# Nanobody substitutions against an HTH cro/C1-type domain-containing protein

Target, an HTH cro/C1-type domain-containing protein or one domain of it: MELSYKRLFKKLIDLDMQHNELMEKANVSRSTFYKLKNGENVTTDVLLRICDALDCDISEIVECIKND

Starting nanobody (VHH): QVQLVESGGALVQPGGSLRLSCAASGFTVRTHTMKWYRQAPGKEREWVAAIYSGGRGATYEDSVKGRFTISRDDARNTVYLQMNSLKPEDTAVYYCAARLRLDERYLDNSEEGYHWGQGTQVTVSS

Predicted structure:
């Protein structure tokens, strides 16, 4: 079982929100952002800041996916 | 045909204020993310502000936070940039931009696919 941030990046496409704009709006560091891009773990605080920035629930930015 | 026409650029003294306008035609500003960029002489174009579709608010580049405000008037199909406490560093041509076709290729700070206006010159000088 792994985490996927595919929903986050789809939402950014739909809003035409560039990566630097998200980092600014959610106060997310460049290193933390690269973790999101690479599917690595981030803190729940980071997820909450992103939800605040996008006015959405955590389920709209992260999902669990099954390992093959 | 999609058009963006900026206006309101002027010569102002440091500490002054200006309001830029971007009149849009060929699409509705209400349903699209609208952005301002600027380009100083000899420099690359840089993002300044964005106002997001769906009532998702606005975001500003760090150096203009607290001084600039982006807004839109749906009835006039127009986007504004209110610029207060202007500094010499704000001297640039200001461009309004919108991307009407969205694609995952654009996520990494790409300017590909934007429609641009002709720009309006803002000069901040003593």

The site centres on the target's Asp16–Met17–Gln18 loop and its flanking helices, which present nonpolar Ile13 and Leu15 alongside acidic Asp14, Glu21 and Glu24. The nanobody meets it with all three CDRs and part of the framework. Numbering runs sequentially along each chain and follows no antibody scheme.

All structures and binding effects here are computed, not measured, and may be mistaken. Each mutant is built on and compared with the baseline, the best design up to that point. Substitutions are always in the binder.

## Threonine 33 to valine and glutamate 104 to tryptophan

Given these substitutions, the mutant is expected to fall far short of the baseline in binding. In the starting design, CDR1's Thr33 hydrogen-bonds to the backbone of target Leu15 and rests against target Asp16, while CDR3's Glu104 touches target Ile13. The mutant cannot be placed reliably. Valine lacks threonine's hydroxyl and tryptophan adds bulk, so either could be responsible.

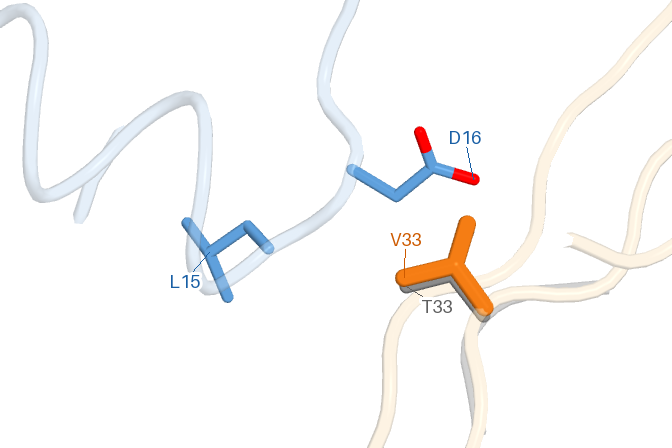
Threonine 33 to valine, overlaid on the earlier pose, with the old side chain gray, the new one orange, and target Leu15 and Asp16 blue. Here and below, any dashes link polar atoms that lie close in one sampled model; the text goes by what most predictions agree on, which may be fewer bonds.

## Tyrosine 52 to asparagine

The predicted outcome of asparagine here is a large loss of engagement. CDR2's Tyr52 lies against target Met17 and hydrogen-bonds to target Glu21. Asparagine, which yields no dependable pose, is probably too short to do both jobs.

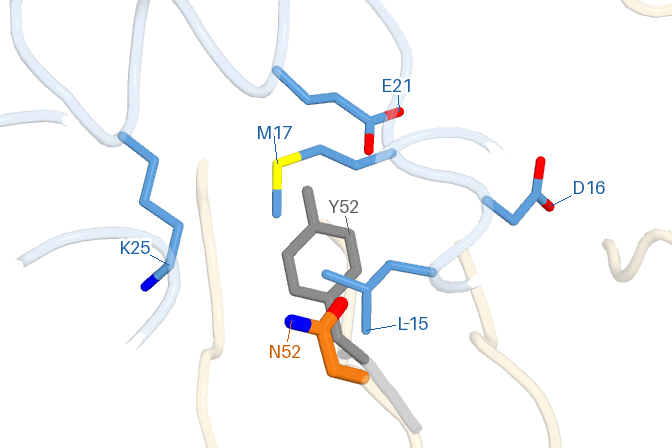
Tyrosine 52 to asparagine, overlaid on the earlier pose near target Met17 and Glu21.

## Arginine 56 to valine

Valine at this CDR2 position is predicted to leave the nanobody better able to bind. Arginine touches target Leu15 and hydrogen-bonds to the backbone of target Leu54 and Asp55, but holds its positive charge near target Lys11. Valine nestles against both leucines, and its backbone hydrogen-bonds to target Lys25, which binder Tyr52 now also touches. Nonpolar packing and relief of repulsion plausibly outweigh the lost bonds. Val56 joins the baseline.

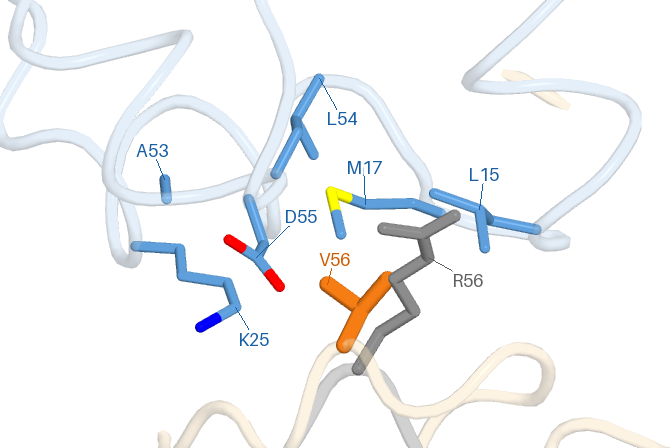
Arginine 56 to valine, with target Leu15, Lys25, Leu54 and Asp55.

## Alanine 58 to threonine and leucine 102 to proline

With this pair, the modelled binder outperforms the baseline. In CDR2, Ala58 only grazes target Lys25, whereas Thr58 makes a backbone hydrogen bond to it. In CDR3, Leu102 touches target Ile13, Asp14 and Asp16, and proline here keeps only the last. Framework Lys65 also gains packing against target Glu24. Proline may stiffen CDR3 in a useful shape, though the two effects cannot be separated. Both substitutions are carried forward.

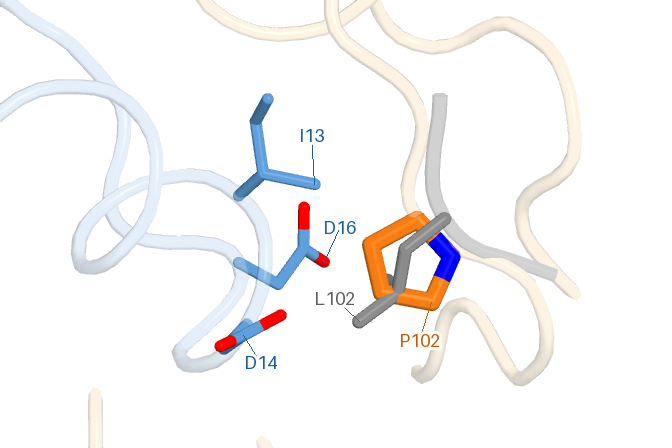
Leucine 102 to proline, with target Ile13, Asp14 and Asp16.

## Leucine 107 to tyrosine

Computationally, the binder carrying Tyr107 binds comparably to the baseline. CDR3's Leu107 sits against target Leu12, Ile13 and His19 and pairs its backbone with that of His19. Tyrosine holds no steady contact, and binder Tyr52, Pro102 and Tyr106 also lose interactions. New bonds to target Asp16, a salt bridge from binder Lys35 and a hydrogen bond from binder Tyr114, may compensate. Leucine stays.

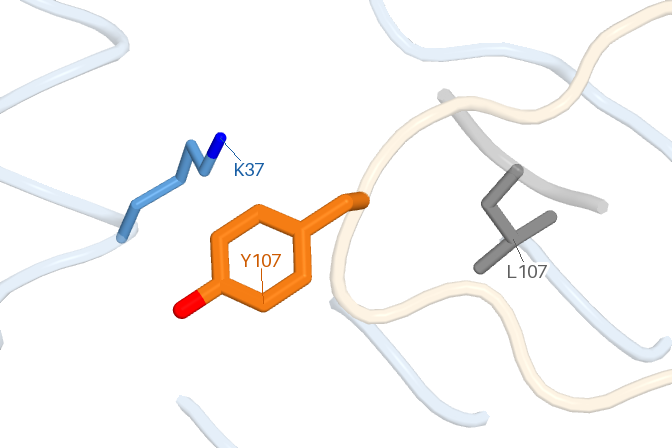
Leucine 107 to tyrosine, with the old binder overlaid on the new pose and target Lys37 drawn.

## Arginine 99 to leucine

Per the model, binding moves sharply downward with Leu99. CDR3's Arg99 lies against target Asp16 and forms a salt bridge with it. The mutant has no reliable pose, probably because leucine offers that carboxylate neither charge nor hydrogen bonds.

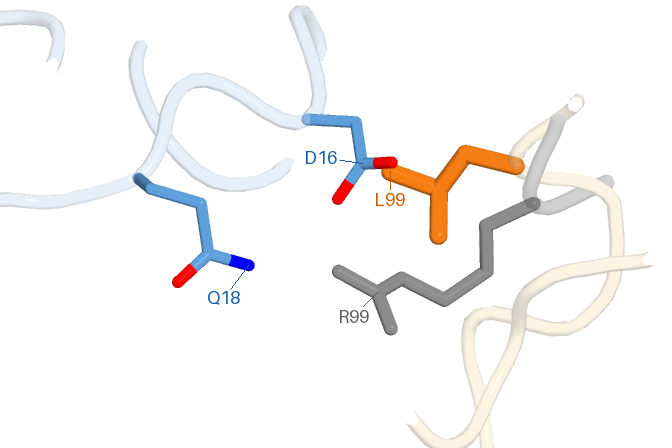
Arginine 99 to leucine, overlaid on the earlier pose near target Asp16 and Gln18.

## Lysine 35 to arginine

Given Arg35, the mutant is expected to bind less well than the baseline. CDR1's Lys35 hydrogen-bonds to the backbone of target Asp16 and meets target Glu21 through both packing and a salt bridge. Arginine keeps those bonds and adds a salt bridge to Asp16, but loses the packing. Although hydrogen bonds appear elsewhere, binder Tyr52 leaves target Leu15, and the backbones of binder Tyr106 and Asn109 release target Gln18. The broader charged group may unsettle its neighbours.

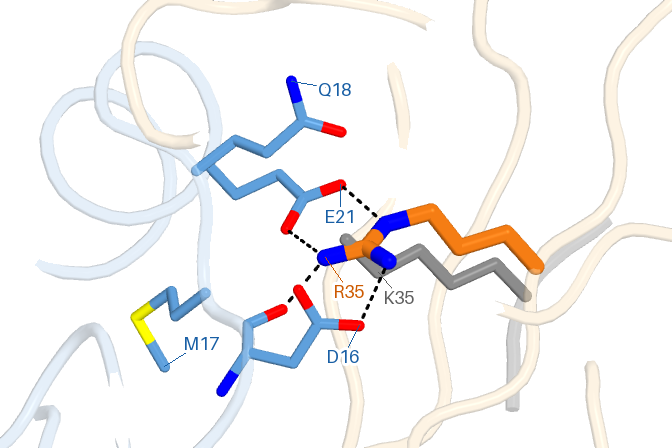
Lysine 35 to arginine, with target Asp16, Gln18 and Glu21.

## Arginine 99 to serine and asparagine 109 to histidine

The computed result of this pair is a large loss, with no trustworthy pose. Serine cannot keep the salt bridge to target Asp16. Binder Asn109 reaches target Gln18 through its backbone, as histidine in principle could. The Leu99 mutant suggests that losing arginine is enough, but histidine's share is unknown.

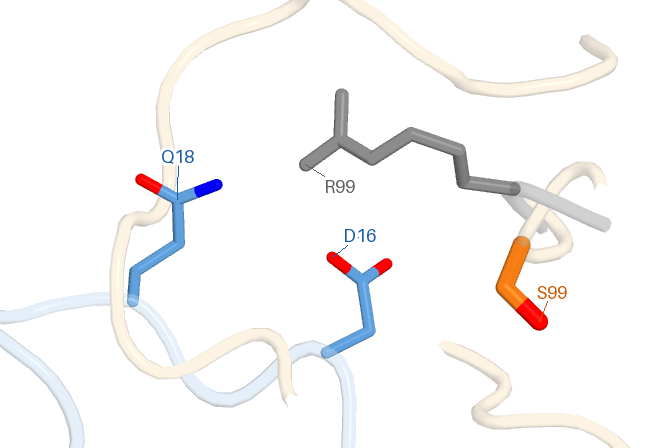
Arginine 99 to serine, overlaid on the earlier pose near target Asp16 and Gln18.

## Lysine 35 to arginine and leucine 107 to tyrosine

This combination is predicted to leave the nanobody less able to bind. Arg35 again bridges target Asp16 and Glu21, while Tyr107 touches target Ile13 and His19 but misses Leu12. Binder Tyr52 loses contact with target Leu15 and Lys25. The single mutants point to arginine as the likelier cause.

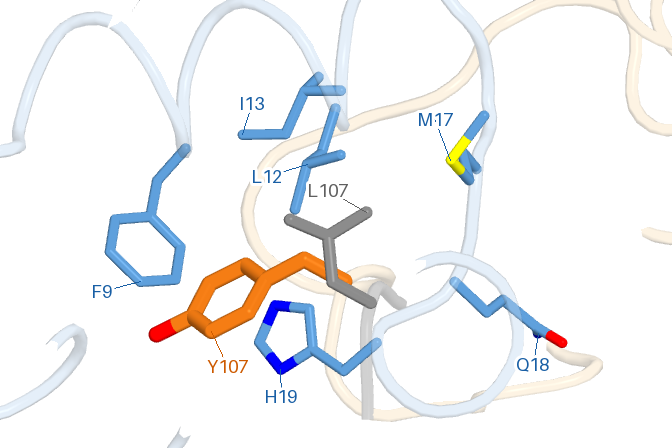
Leucine 107 to tyrosine, with target Leu12, Ile13 and His19.

## Tyrosine 52 to arginine and leucine 107 to glycine

With these substitutions, the modelled binder greatly underperforms the baseline. The baseline's Tyr52 spans target Leu15, Met17, Glu21 and Lys25, and its Leu107 covers target Leu12, Ile13 and His19. No convincing pose emerges for the mutant. Removing an aromatic ring and a nonpolar side chain probably weakens both patches, in unknown proportions.

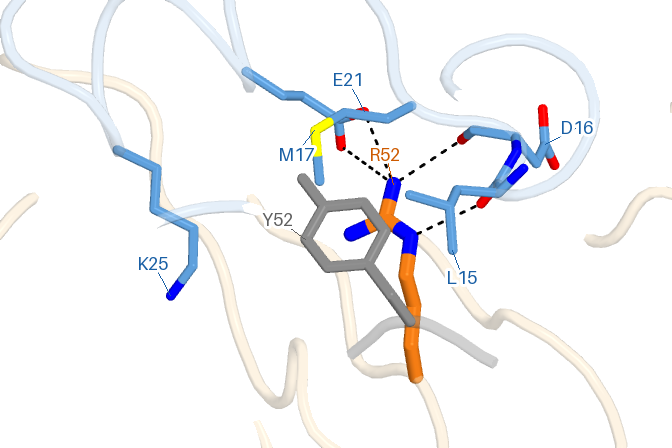
Tyrosine 52 to arginine, with target Leu15, Met17, Glu21 and Lys25.

## Arginine 99 to asparagine

Computationally, the Asn99 binder compares very unfavorably with the baseline, and its placement is uncertain. Asparagine can donate hydrogen bonds but is short and neutral, which suggests that polarity alone cannot replace arginine's salt bridge to target Asp16.

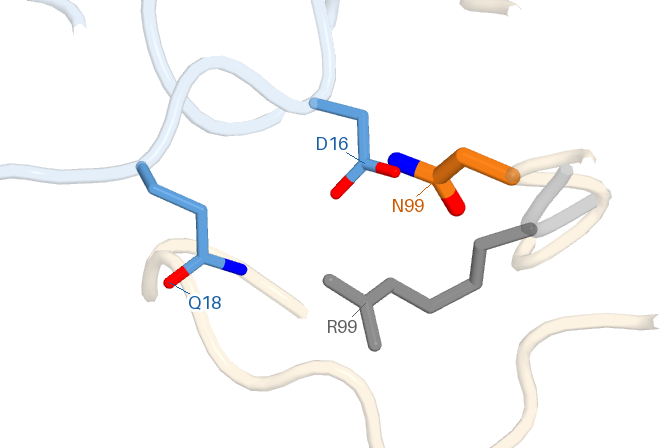
Arginine 99 to asparagine, overlaid on the earlier pose near target Asp16 and Gln18.

## Proline 102 to asparagine

Predicted binding drops steeply with Asn102. Proline rests against target Asp16, while the mutant finds no settled pose. That contact alone hardly explains so large a fall. Since leucine also supports a bound pose, the position may need a nonpolar side chain, with proline adding rigidity.

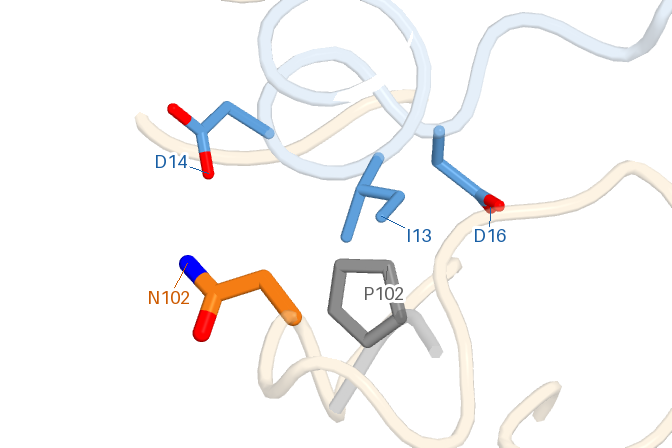
Proline 102 to asparagine, overlaid on the earlier pose near target Ile13, Asp14 and Asp16.

## Leucine 107 to tyrosine and asparagine 109 to aspartate

Given this pair, the mutant is expected to roughly equal the baseline in binding. Tyr107 keeps target Ile13 and a backbone hydrogen bond to target His19, but packs less widely than leucine. Asp109 trades a backbone bond to target Gln18 for packing against Gln18 and His19 and a bond to the latter's backbone. Binder Tyr52, Thr59 and Pro102 shed some packing. Gains and losses seem to cancel, and neither substitution is kept.

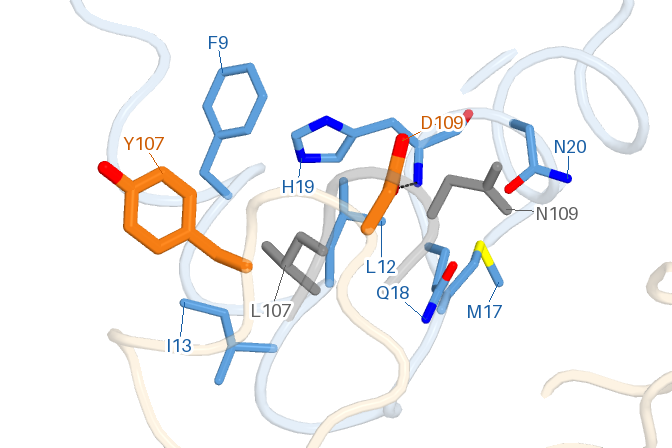
Leucine 107 to tyrosine and asparagine 109 to aspartate, with target Ile13, Gln18 and His19.

## Serine 53 to arginine

The predicted outcome of Arg53 is improved engagement. Serine at this CDR2 position only brushes target Asp14 and Leu15. Arginine lies against both and forms a salt bridge with Asp14, so its reach and charge probably account for the gain. Arg53 enters the baseline.

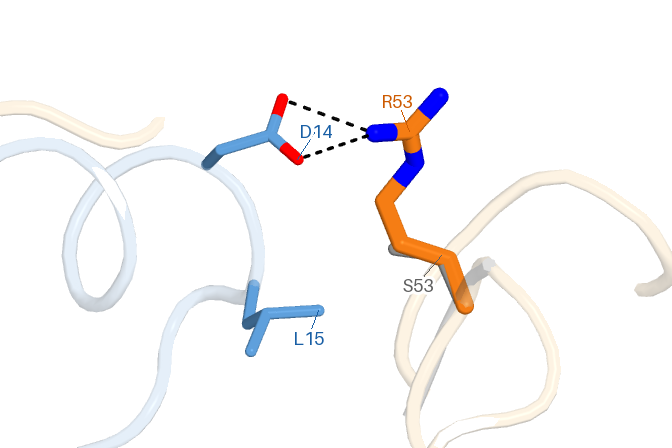
Serine 53 to arginine, with target Asp14 and Leu15.

## Threonine 33 to serine and tyrosine 52 to glutamine

This pair is expected to leave the nanobody far less able to bind, and it gives no reliable pose. Serine retains a hydroxyl that could bond to the backbone of target Leu15, as threonine does. Glutamine lacks the ring that spreads over target Leu15, Met17, Glu21 and Lys25. The Asn52 mutant makes position 52 the stronger suspect, though serine is untested alone.

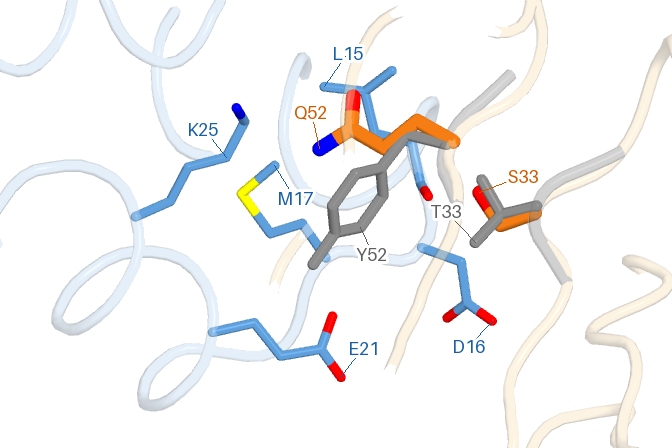
Threonine 33 to serine and tyrosine 52 to glutamine, overlaid on the earlier pose near target Leu15, Met17 and Glu21.

## Tyrosine 106 to aspartate

Per the model, binding with Asp106 moves neither clearly up nor down. CDR3's Tyr106 bonds to target Gln18 through its backbone, whereas aspartate hydrogen-bonds to target His19. Binder Thr33 and Tyr114 gain contacts with target Asp16, while binder Tyr52 leaves target Leu15 and binder Leu107 loses its backbone pairing with His19. The exchange appears even, and tyrosine stays.

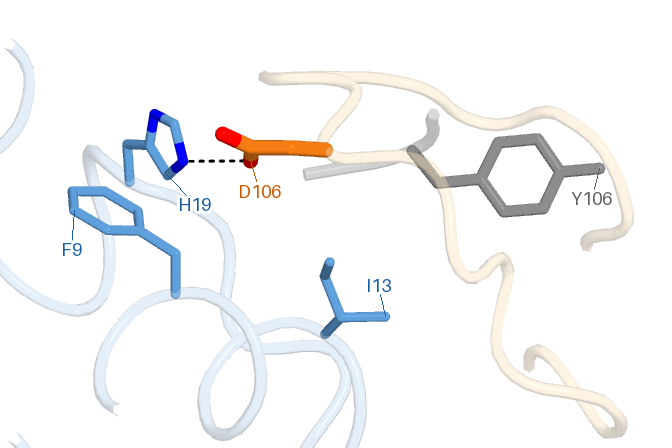
Tyrosine 106 to aspartate, with the old binder overlaid on the new pose near target Phe9, Ile13 and His19.

## Valine 56 to glycine

With Gly56, the modelled binder underperforms the baseline. Valine fits against target Leu15 and Leu54 and bonds through its backbone to target Lys25, while glycine merely skims Leu15 and Lys25. Binder Tyr52 also loses Lys25, and binder Arg53 swaps its salt bridge with target Asp14 for a bond to that residue's backbone. Glycine is uncharged too, so valine's value likely includes packing as well as avoiding repulsion.

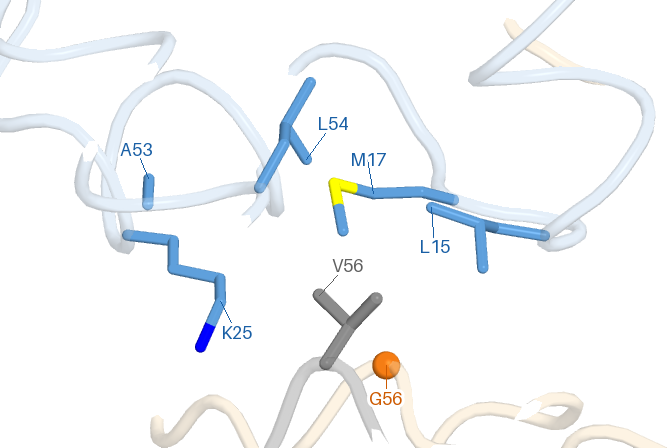
Valine 56 to glycine, with target Leu15, Lys25 and Leu54.

## Final design and target preferences

The best design overall: QVQLVESGGALVQPGGSLRLSCAASGFTVRTHTMKWYRQAPGKEREWVAAIYRGGVGTTYEDSVKGRFTISRDDARNTVYLQMNSLKPEDTAVYYCAARLRPDERYLDNSEEGYHWGQGTQVTVSS

It carries serine 53 to arginine, arginine 56 to valine, alanine 58 to threonine and leucine 102 to proline, and is predicted to bind far better than the start.

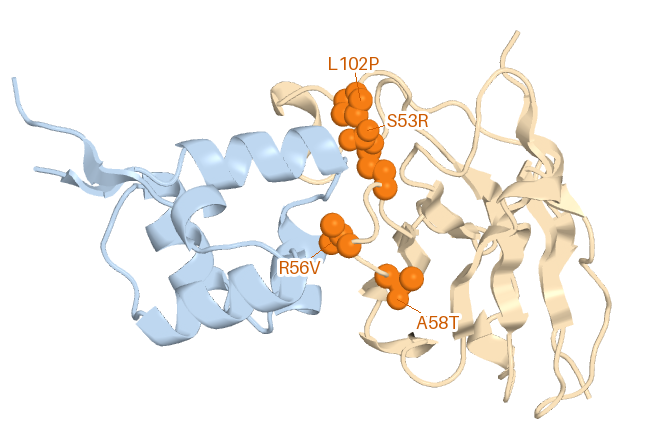
The final complex, with the target pale blue, the binder pale orange and side chains that differ from the start as orange spheres.

The predictions favor positive binder residues facing the target's acids: Arg99 at Asp16, Lys35 at Glu21 and Arg53 at Asp14. They also favor the binder's aromatic Tyr52 across target Leu15, Met17, Glu21 and Lys25, a compact nonpolar Val56 against target Leu15 and Leu54, and Pro102 together with Thr58. Binder Thr33's hydrogen bond to target Leu15 and binder Lys65's salt bridge to target Glu24 persist, though neither is tested alone. Binder positions 106, 107 and 109, which meet target Gln18 and His19 partly through backbone bonds, tolerate some change without gain.

The predictions disfavor a neutral residue at binder position 99, loss of the ring at 52, asparagine at 102, arginine at 35, and either glycine or arginine at 56.